Shaping a minibinder for a LuxR-type protein

The target is an HTH luxR-type domain-containing protein, and the binder is an 82-residue minibinder. Nothing here was measured in an experiment: the structures and the effects on binding are all computational predictions.

Target sequence: MENWAGSLMQAIDPDGAEDEVFAHIAFAARGLGFEWCAFGLRVPLPVTDPKVMLVNDYPAVWQHRYLEAGYVRVDPTVLHGRSSQVPLVWSEQVFASTPGLWSEAQSAGLRYGWCQSSLDAYGVTSMLSLSRSSEPITGTEMADKRMQMSWLVNIAHMALGRHFKPRLYGPPGADLTARETEVLKWTIDGKTAGEIALILSISIDTVNYHVKNATLKMNSPNKATAAVRALAMGLLS

Starting design: MWKYIPNENGNLTMIDPDGDHMIMLEKFEEDGRRRYRIIFIDRSDDDDDDDGRELFDEVFDDAEALFERAAELQDRYDEERR

Folding the sequences together gives this model.
């Protein structure tokens, strides 16, 4: 029988399907004493319309209500997680600006909750929310489980992010050539095609050729978008 | 904050905030059983090249024991650097 720690090690397998990865994370959360698990990941692009994906095992009635009411835009735990990785325990005070949300969550069985966010080097943020109906979350429990929560949120960020990012950005051009990668790196650093040509000891026409191919592979309308997407997807390291 | 680094083999690497230590958690199959390995590497004296020094390499039959060992290492670092 797999325990919570074994489930975490299963979640990091690169070959795992998205629903299997989430199931492993949710199982680990239950082993730590939480009935419900929710994960959201937010990519920073396009800047004017950041994209978000959510997965959870909440009761279906609550899932529908949360979406219909647009609660993701006003949920104070979500707003906190965008700007702070400090863990947050749910309370009436935390939800003071949204008492209806608080009341409805309580009625749905989400009485006590604990959330924490993760931010990676590429500007992608995520938040894991764990909740239960049975007992308050004390300072002692937080201290005792602080490391486990940190592992869980960061493993969820990596493992579910592997599935969410391609769905949010479009499939990656996984076969960027070495030259395409180099050209995109210098583009992010603000170099012009002429400057890149000098740096790489190739013609400007050759630089433009690589940019065009990289842009097509990244399914992007221009080189700036292609470079930022490739960076955000970890293709330029 | 410890940095979490994914790798292609389905292993987890954690690097302390100063970059001085690396913890690698691995799983593997041996004799039809799932086993777990933790490798702890000291990188604080990398002036002598890229090699970092392996402080220990331990194998466990139980993933909880693996993570308990990782927690001990992370806690000691965090306490020493507060």
């Amino acid at each position: 029988m797999e325990n919570w720690a074994g489930s975490l090690m299963q979640a990091i397998d690169p070959d795992g399907a998205e629903d299997e990865v989430f199931a492993h994370i949710a199982f680990a959360a239950r082993g730590l004493g939480f009935e419900w698990c929710a994960f959201g990941l937010r990519v920073p692009l396009p800047v004017t319309d950041p994209k978000v994906m959510l997965v959870n095992d909440y009761p279906a009635v609550w899932q529908h209500r949360y979406l219909e009411a647009g609660y993701v835009r006003v949920d104070p735990t979500v707003l906190h997680g965008r700007s702070s990785q400090v863990p947050l325990v749910w309370s009436e005070q935390v939800f003071a600006s949204t008492p209806g949300l608080w009341s409805e969550a309580q009625s749905a069985g989400l009485r006590y909750g604990w959330c924490q966010s993760s931010l990676d080097a590429y500007g992608v943020t995520s938040m894991l929310s764990l909740s239960r109906s049975s007992e308050p979350i004390t300072g002692t429990e937080m201290a005792d489980k602080r490391m486990q929560m940190s592992w869980l949120v960061n493993i969820a960020h990596m493992a579910l992010g592997r599935h969410f990012k391609p769905r949010l950005y479009g499939p990656p051009g996984a076969d960027l050539t070495a030259r395409e990668t180099e050209v995109l790196k210098w583009t992010i650093d603000g170099k012009t095609a002429g400057e890149i040509a000098l740096i790489l000891s190739i013609s400007i026409d050759t630089v433009n050729y690589h940019v065009k191919n990289a842009t097509l592979k990244m399914n992007s309308p221009n080189k700036a978008t292609a470079a930022v997407r490739a960076l955000a997807m970890g293709l330029l390291s | 904050m410890w940095k979490y680094i994914p790798n292609e083999n389905g292993n987890l690497t954690m690097i302390d905030p100063d970059g001085d230590h690396m913890i690698m958690l691995e799983k593997f199959e041996e004799d039809g059983r799932r086993r777990y390995r933790i490798i702890f590497i000291d990188r604080s004296d990398d002036d002598d090249d890229d090699d970092g020094r392996e402080l220990f390499d331990e194998v466990f039959d139980d993933a909880e024991a693996l993570f308990e060992r990782a927690a001990e290492l992370q806690d000691r670092y965090d306490e020493e650097r507060r």

The starting design lays its helix across two parts of the target, the N-terminal helix and the helix carrying Trp151. Binder Phe67 bridges them, touching target Trp4, Ala5, Leu8, Met9 and Trp151. Binder Lys27, Tyr36 and Leu66 gather around target Met9, while a loop near the binder's N-terminus rests against target Trp151, Asn154, Ile155 and Met158.

1. I5E improves predicted binding and is carried forward. This binder loop position only grazes target Met158, as either isoleucine or glutamate, so the contacts do not explain the gain. A charged side chain may simply suit a spot with so little packing against the target.

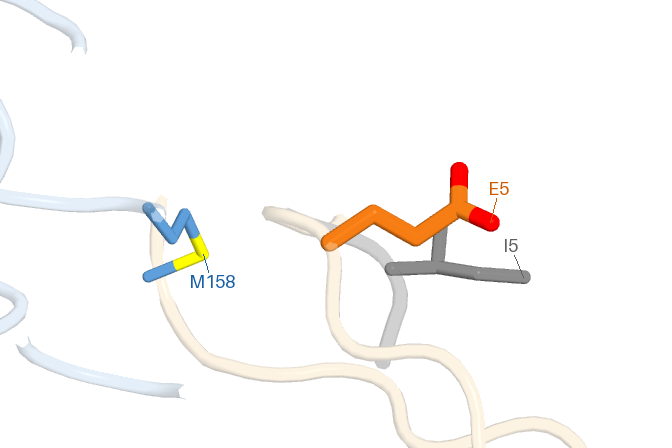
I5E beside target Met158, with the old side chain in gray, the new one in orange and the target's residues in blue. Throughout, dashed lines are the polar contacts of just the one model drawn; some don't hold up in repeat predictions, and the text doesn't count them.

2. Y4Q+P6F+L25K greatly reduces predicted binding, leaving no reliable model of the complex. Beforehand, binder loop residues Tyr4 and Pro6 lie against target Trp151 and Met158 respectively, and strand residue Leu25 meets target Met9. Losing an aromatic ring, reshaping the loop or putting a charge on a nonpolar surface could each be responsible.

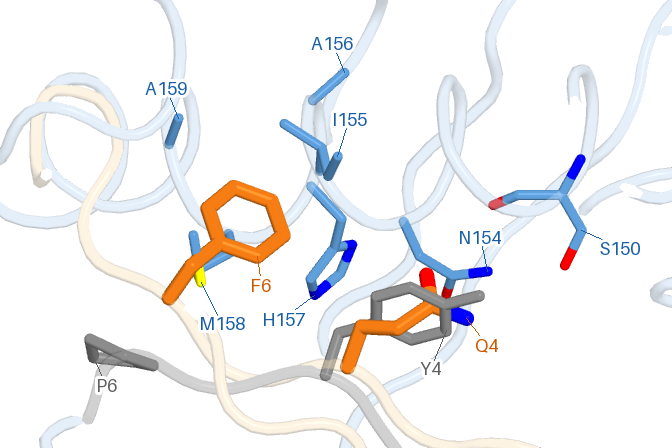
Y4Q and P6F, overlaid on the earlier pose, near target Asn154, Ile155 and Met158.

3. With K27V+Y36I+F67W, predicted binding falls sharply. The mutations replace two binder strand residues that cover target Met9 and enlarge the bridging ring on the binder's helix. Tryptophan may be too bulky there, but the new placement is too uncertain to tell.

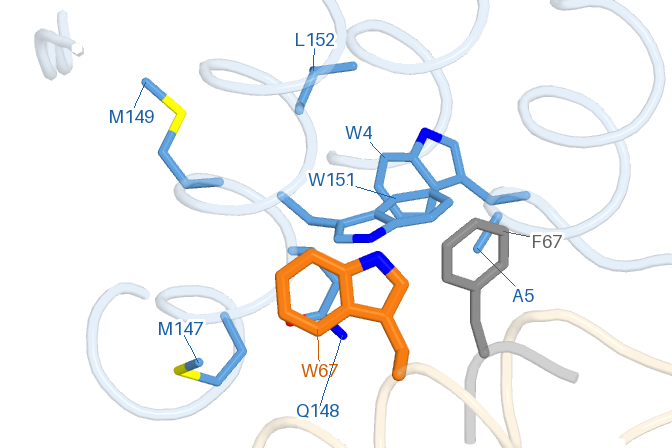
F67W among target Trp4, Ala5, Met147 and Trp151.

4. E26M+R34T+F67I also brings a large drop in predicted binding, with no dependable pose. On the binder's strands, Glu26 has little contact to lose, but Arg34 forms a salt bridge with target Glu2 that threonine cannot make. Branched isoleucine is also unlikely to span the surface covered by binder Phe67's flat ring.

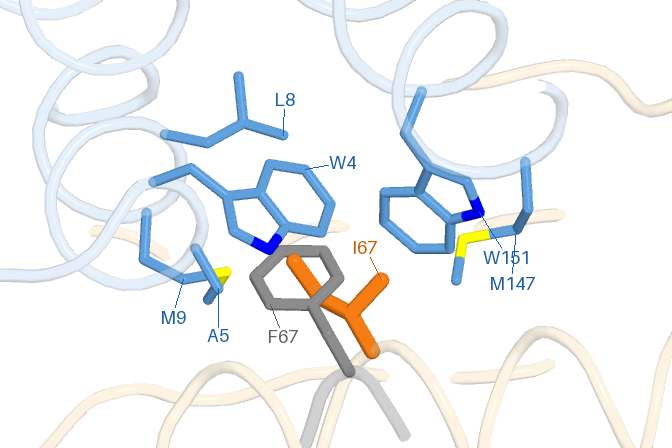
F67I with target Trp4, Leu8, Met9 and Trp151.

5. P6S+E64T+Q74V reduces predicted binding. In the binder, Ser6 gains a hydrogen bond to target Arg162, and Thr64 and Asp62 bond to target Asn3. However, the binder's helix gives up the hydrogen bonds from Glu64 to target Trp4 and from Gln74 to target Trp151. The new polar contacts apparently do not make up for what is lost.

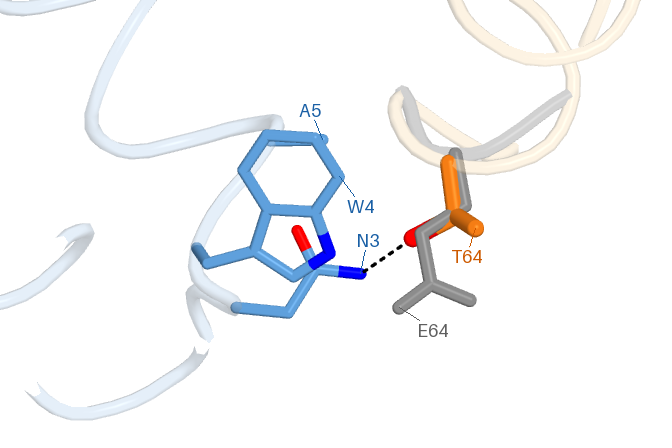
E64T next to target Asn3, Trp4 and Ala5.

6. After E5D+M14W+E26Q, predicted binding is much weaker, and the binder cannot be placed with confidence. The original residues only brush the target, so lost contacts explain little. One possibility is that tryptophan on the binder's first strand crowds target Trp151.

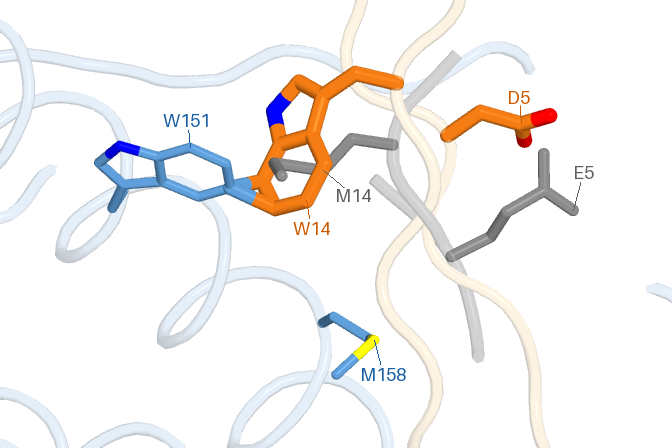
M14W and E5D with target Trp151 and Met158.

7. E5Y+A63G+A70R strongly reduces predicted binding and gives no trustworthy pose. Glycine removes the methyl group that binder Ala63 sets against target Ala5, and may loosen the binder's helix. The other mutations put large side chains near target Met158 and Trp151, where room may be limited.

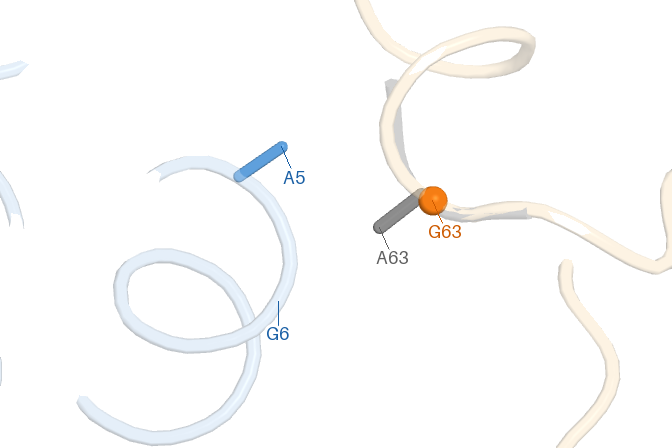
A63G, overlaid on the earlier pose, beside target Ala5 and Gly6.

8. Y4F+N11E+A70G improves predicted binding, making this the best design so far. Binder Phe4 keeps tyrosine's contacts with target Trp151 and Asn154 and adds Ile155, while binder positions 11 and 70 remain marginal contacts. Binder Met14 and Leu25 now settle against target Trp151, although Phe67 loses target Ala5, Leu8 and Met9. Closer nonpolar packing around the tryptophan may be the benefit, but no single mutation can be credited.

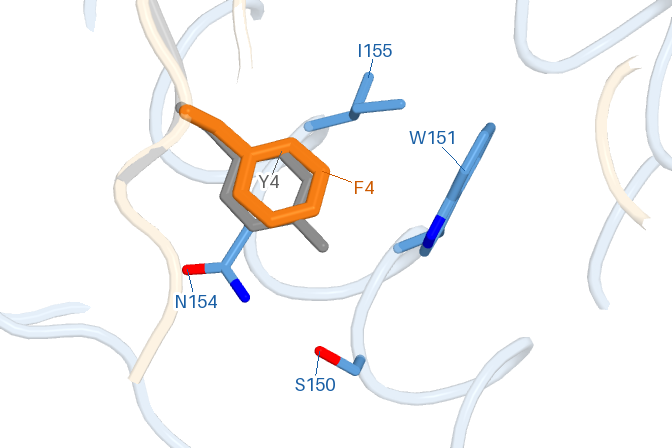
Y4F with target Trp151, Asn154 and Ile155.

9. L66V greatly reduces predicted binding. Leucine on the binder's helix reaches target Met9, whereas the shorter valine makes no lasting contact. Hydrogen bonds to target Gln10 and Asn3 also disappear, and a new salt bridge from binder Lys27 to target Asp13 does not compensate. As a lone mutation, this suggests that leucine's reach matters, perhaps along with its greater preference for helices.

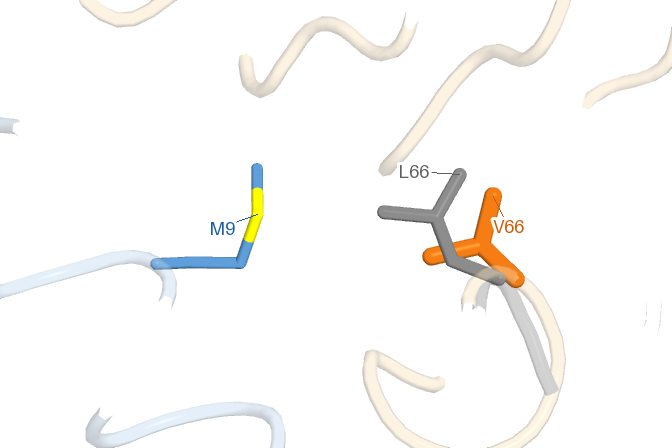
L66V beside target Met9.

10. For E11T+H21Y+Q74R, predicted binding is reduced. Gln74 on the binder's helix touches target Met147 and hydrogen-bonds to Trp151, while arginine merely skims target Ser150. Neither Thr11 nor Tyr21 in the binder holds a contact, which makes Q74R the likeliest cause, though it is not tested alone.

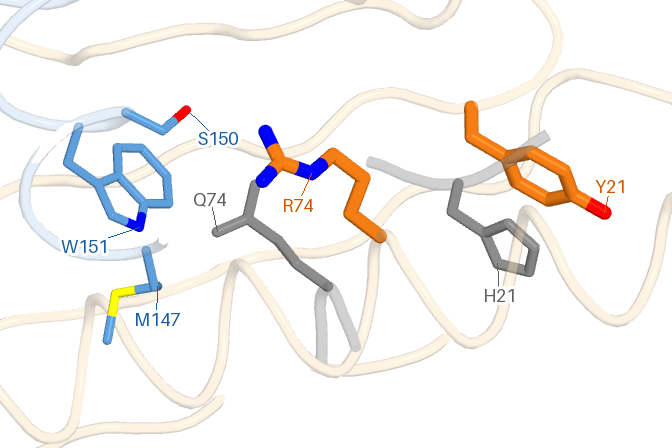
Q74R and H21Y with target Met147, Ser150 and Trp151.

11. K3Q+F4Y+A71T improves predicted binding and becomes the best design so far. The pose shifts, and the binder's loop engages a new patch. Binder Gln3, unlike the lysine it replaces, lies along target Leu119, Asp120 and Ala121 and hydrogen-bonds to the Leu119 backbone. The restored binder Tyr4 pairs backbone to backbone with target Ala121, and Pro6 moves from target Met158 to Asp120 and Tyr122. On the binder's helix, Thr71 keeps alanine's contact with target Met147 and adds a hydrogen bond to Trp151. Either region could contribute to the gain.

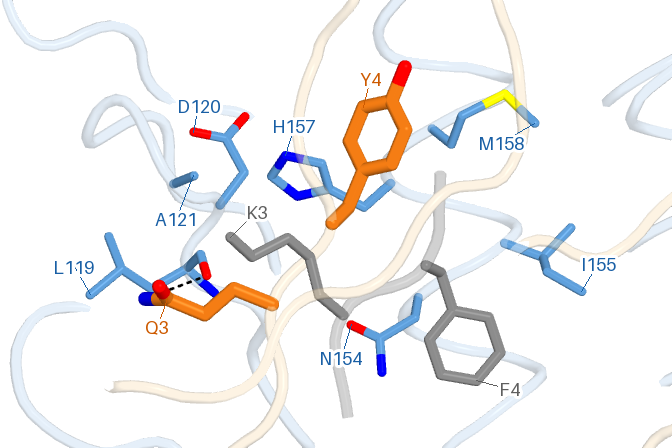
F4Y and K3Q with target Leu119, Asp120, Ala121 and Met158.

12. R34S+Y36F+D62M cuts predicted binding sharply. On the binder's third strand, Phe36 still covers target Met9, but Ser34 loses arginine's salt bridge to target Glu2 and hydrogen bond to Gln10. Binder loop residue Met62 finds no stable partner. The pose also shifts, breaking the backbone bonds to target Leu119 and Ala121, so the cost seems to spread beyond the mutated sites.

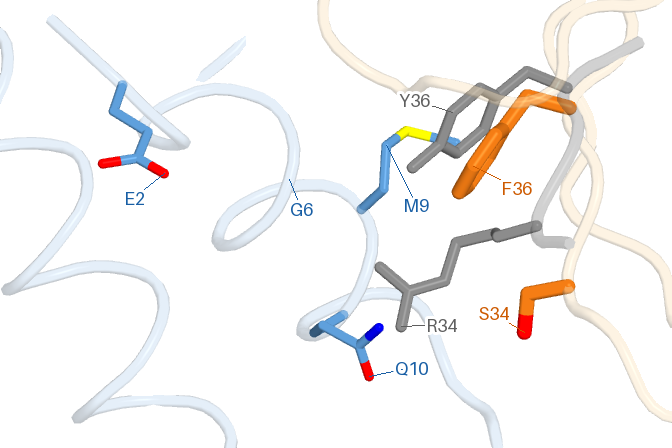
R34S and Y36F with target Glu2, Met9 and Gln10.

13. E8V+L25K+F67I leaves predicted binding far weaker and the pose unresolved. Binder Glu8 bonds to target Gly234 and Ser237 through its backbone, which valine could in principle also do. The more plausible trouble is around target Trp151, where a leucine contact gives way to a charge and the binder's central aromatic ring is removed.

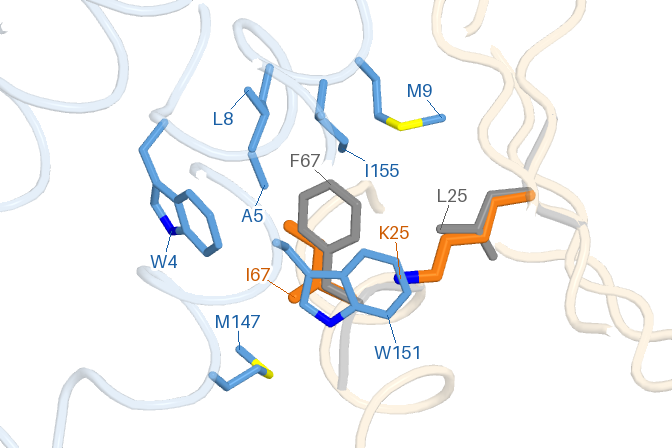
F67I and L25K, overlaid on the earlier pose, with target Trp4, Met9, Trp151 and Ile155.

14. L25M greatly reduces predicted binding. Methionine on the binder's second strand still touches target Trp151, but the pose shifts and the binder's loop loses its hold on target Leu119, Asp120 and Ala121. Leucine's compact, branched shape may seat the binder in a way that a flexible side chain of similar hydrophobicity cannot.

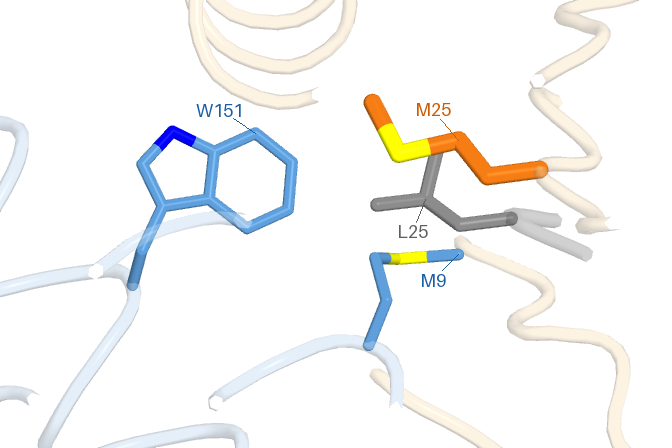
L25M with target Met9 and Trp151.

15. With Y4I+R34Y+F67N, predicted binding drops steeply, and no credible complex emerges. The binder loses the loop tyrosine that rests on target Asp120 and Met158, the charge that pairs with target Glu2, and its bridging phenylalanine. Small, polar asparagine is probably a poor match for that hydrophobic surface.

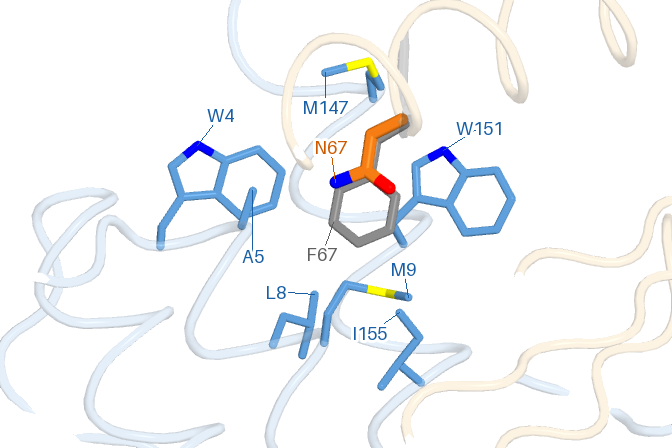
F67N, overlaid on the earlier pose, among target Trp4, Leu8, Met9 and Trp151.

16. E5G+P6A+A63K reduces predicted binding by a wide margin, with the binder's position left uncertain. Binder Glu5 and Pro6 lie against target Asp120 to Tyr122, and glycine and alanine would probably make that loop floppier. Lysine may also be too long for the spot where binder Ala63 meets target Ala5.

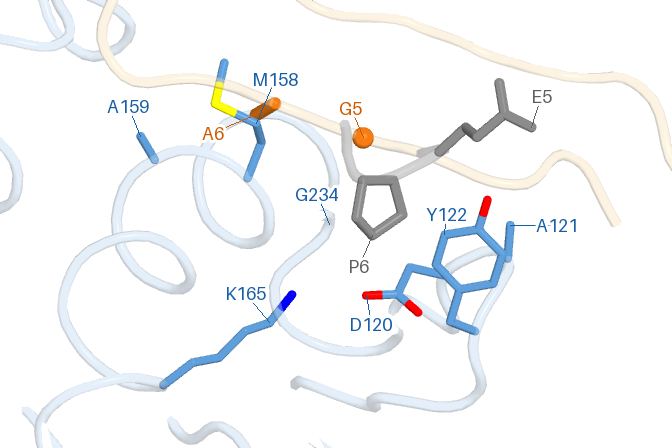
P6A and E5G, overlaid on the earlier pose, near target Asp120, Ala121 and Tyr122.

The best design overall is design 11, which carries K3Q+I5E+N11E+A70G+A71T relative to the start. Its predicted binding is greatly improved over the starting design, and its interface is modelled with confidence.

Final design: MWQYEPNENGELTMIDPDGDHMIMLEKFEEDGRRRYRIIFIDRSDDDDDDDGRELFDEVFDDAEALFERGTELQDRYDEERR

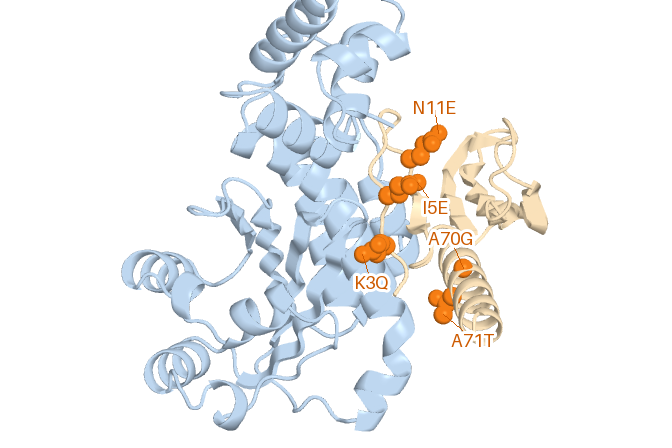
The final complex, with the target in pale blue, the binder in pale orange and the side chains that differ from the start as orange spheres.

For this target, the predictions favor a closely fitted hydrophobic center: binder Phe67 between the target's helices, Leu66 on target Met9 and Leu25 on target Trp151. The evidence is cleanest for the leucines, where even a conservative single mutation is very costly. Every design that replaces Phe67 also fares badly, though always with other mutations present.

Around that center, they favor polar groups with specific partners: binder Gln3 at the target Leu119 backbone, Arg34 at target Glu2 and Gln10, and Thr71 at target Trp151. The best model also keeps an aromatic residue at binder position 4, glutamate at 5, proline at 6 and small side chains at 63 and 70, though most of these preferences come from combined mutations. The predictions argue against adding charge or bulk at the hydrophobic center, swapping out its leucines, or making changes that pull the binder's loop away from target Leu119 to Tyr122.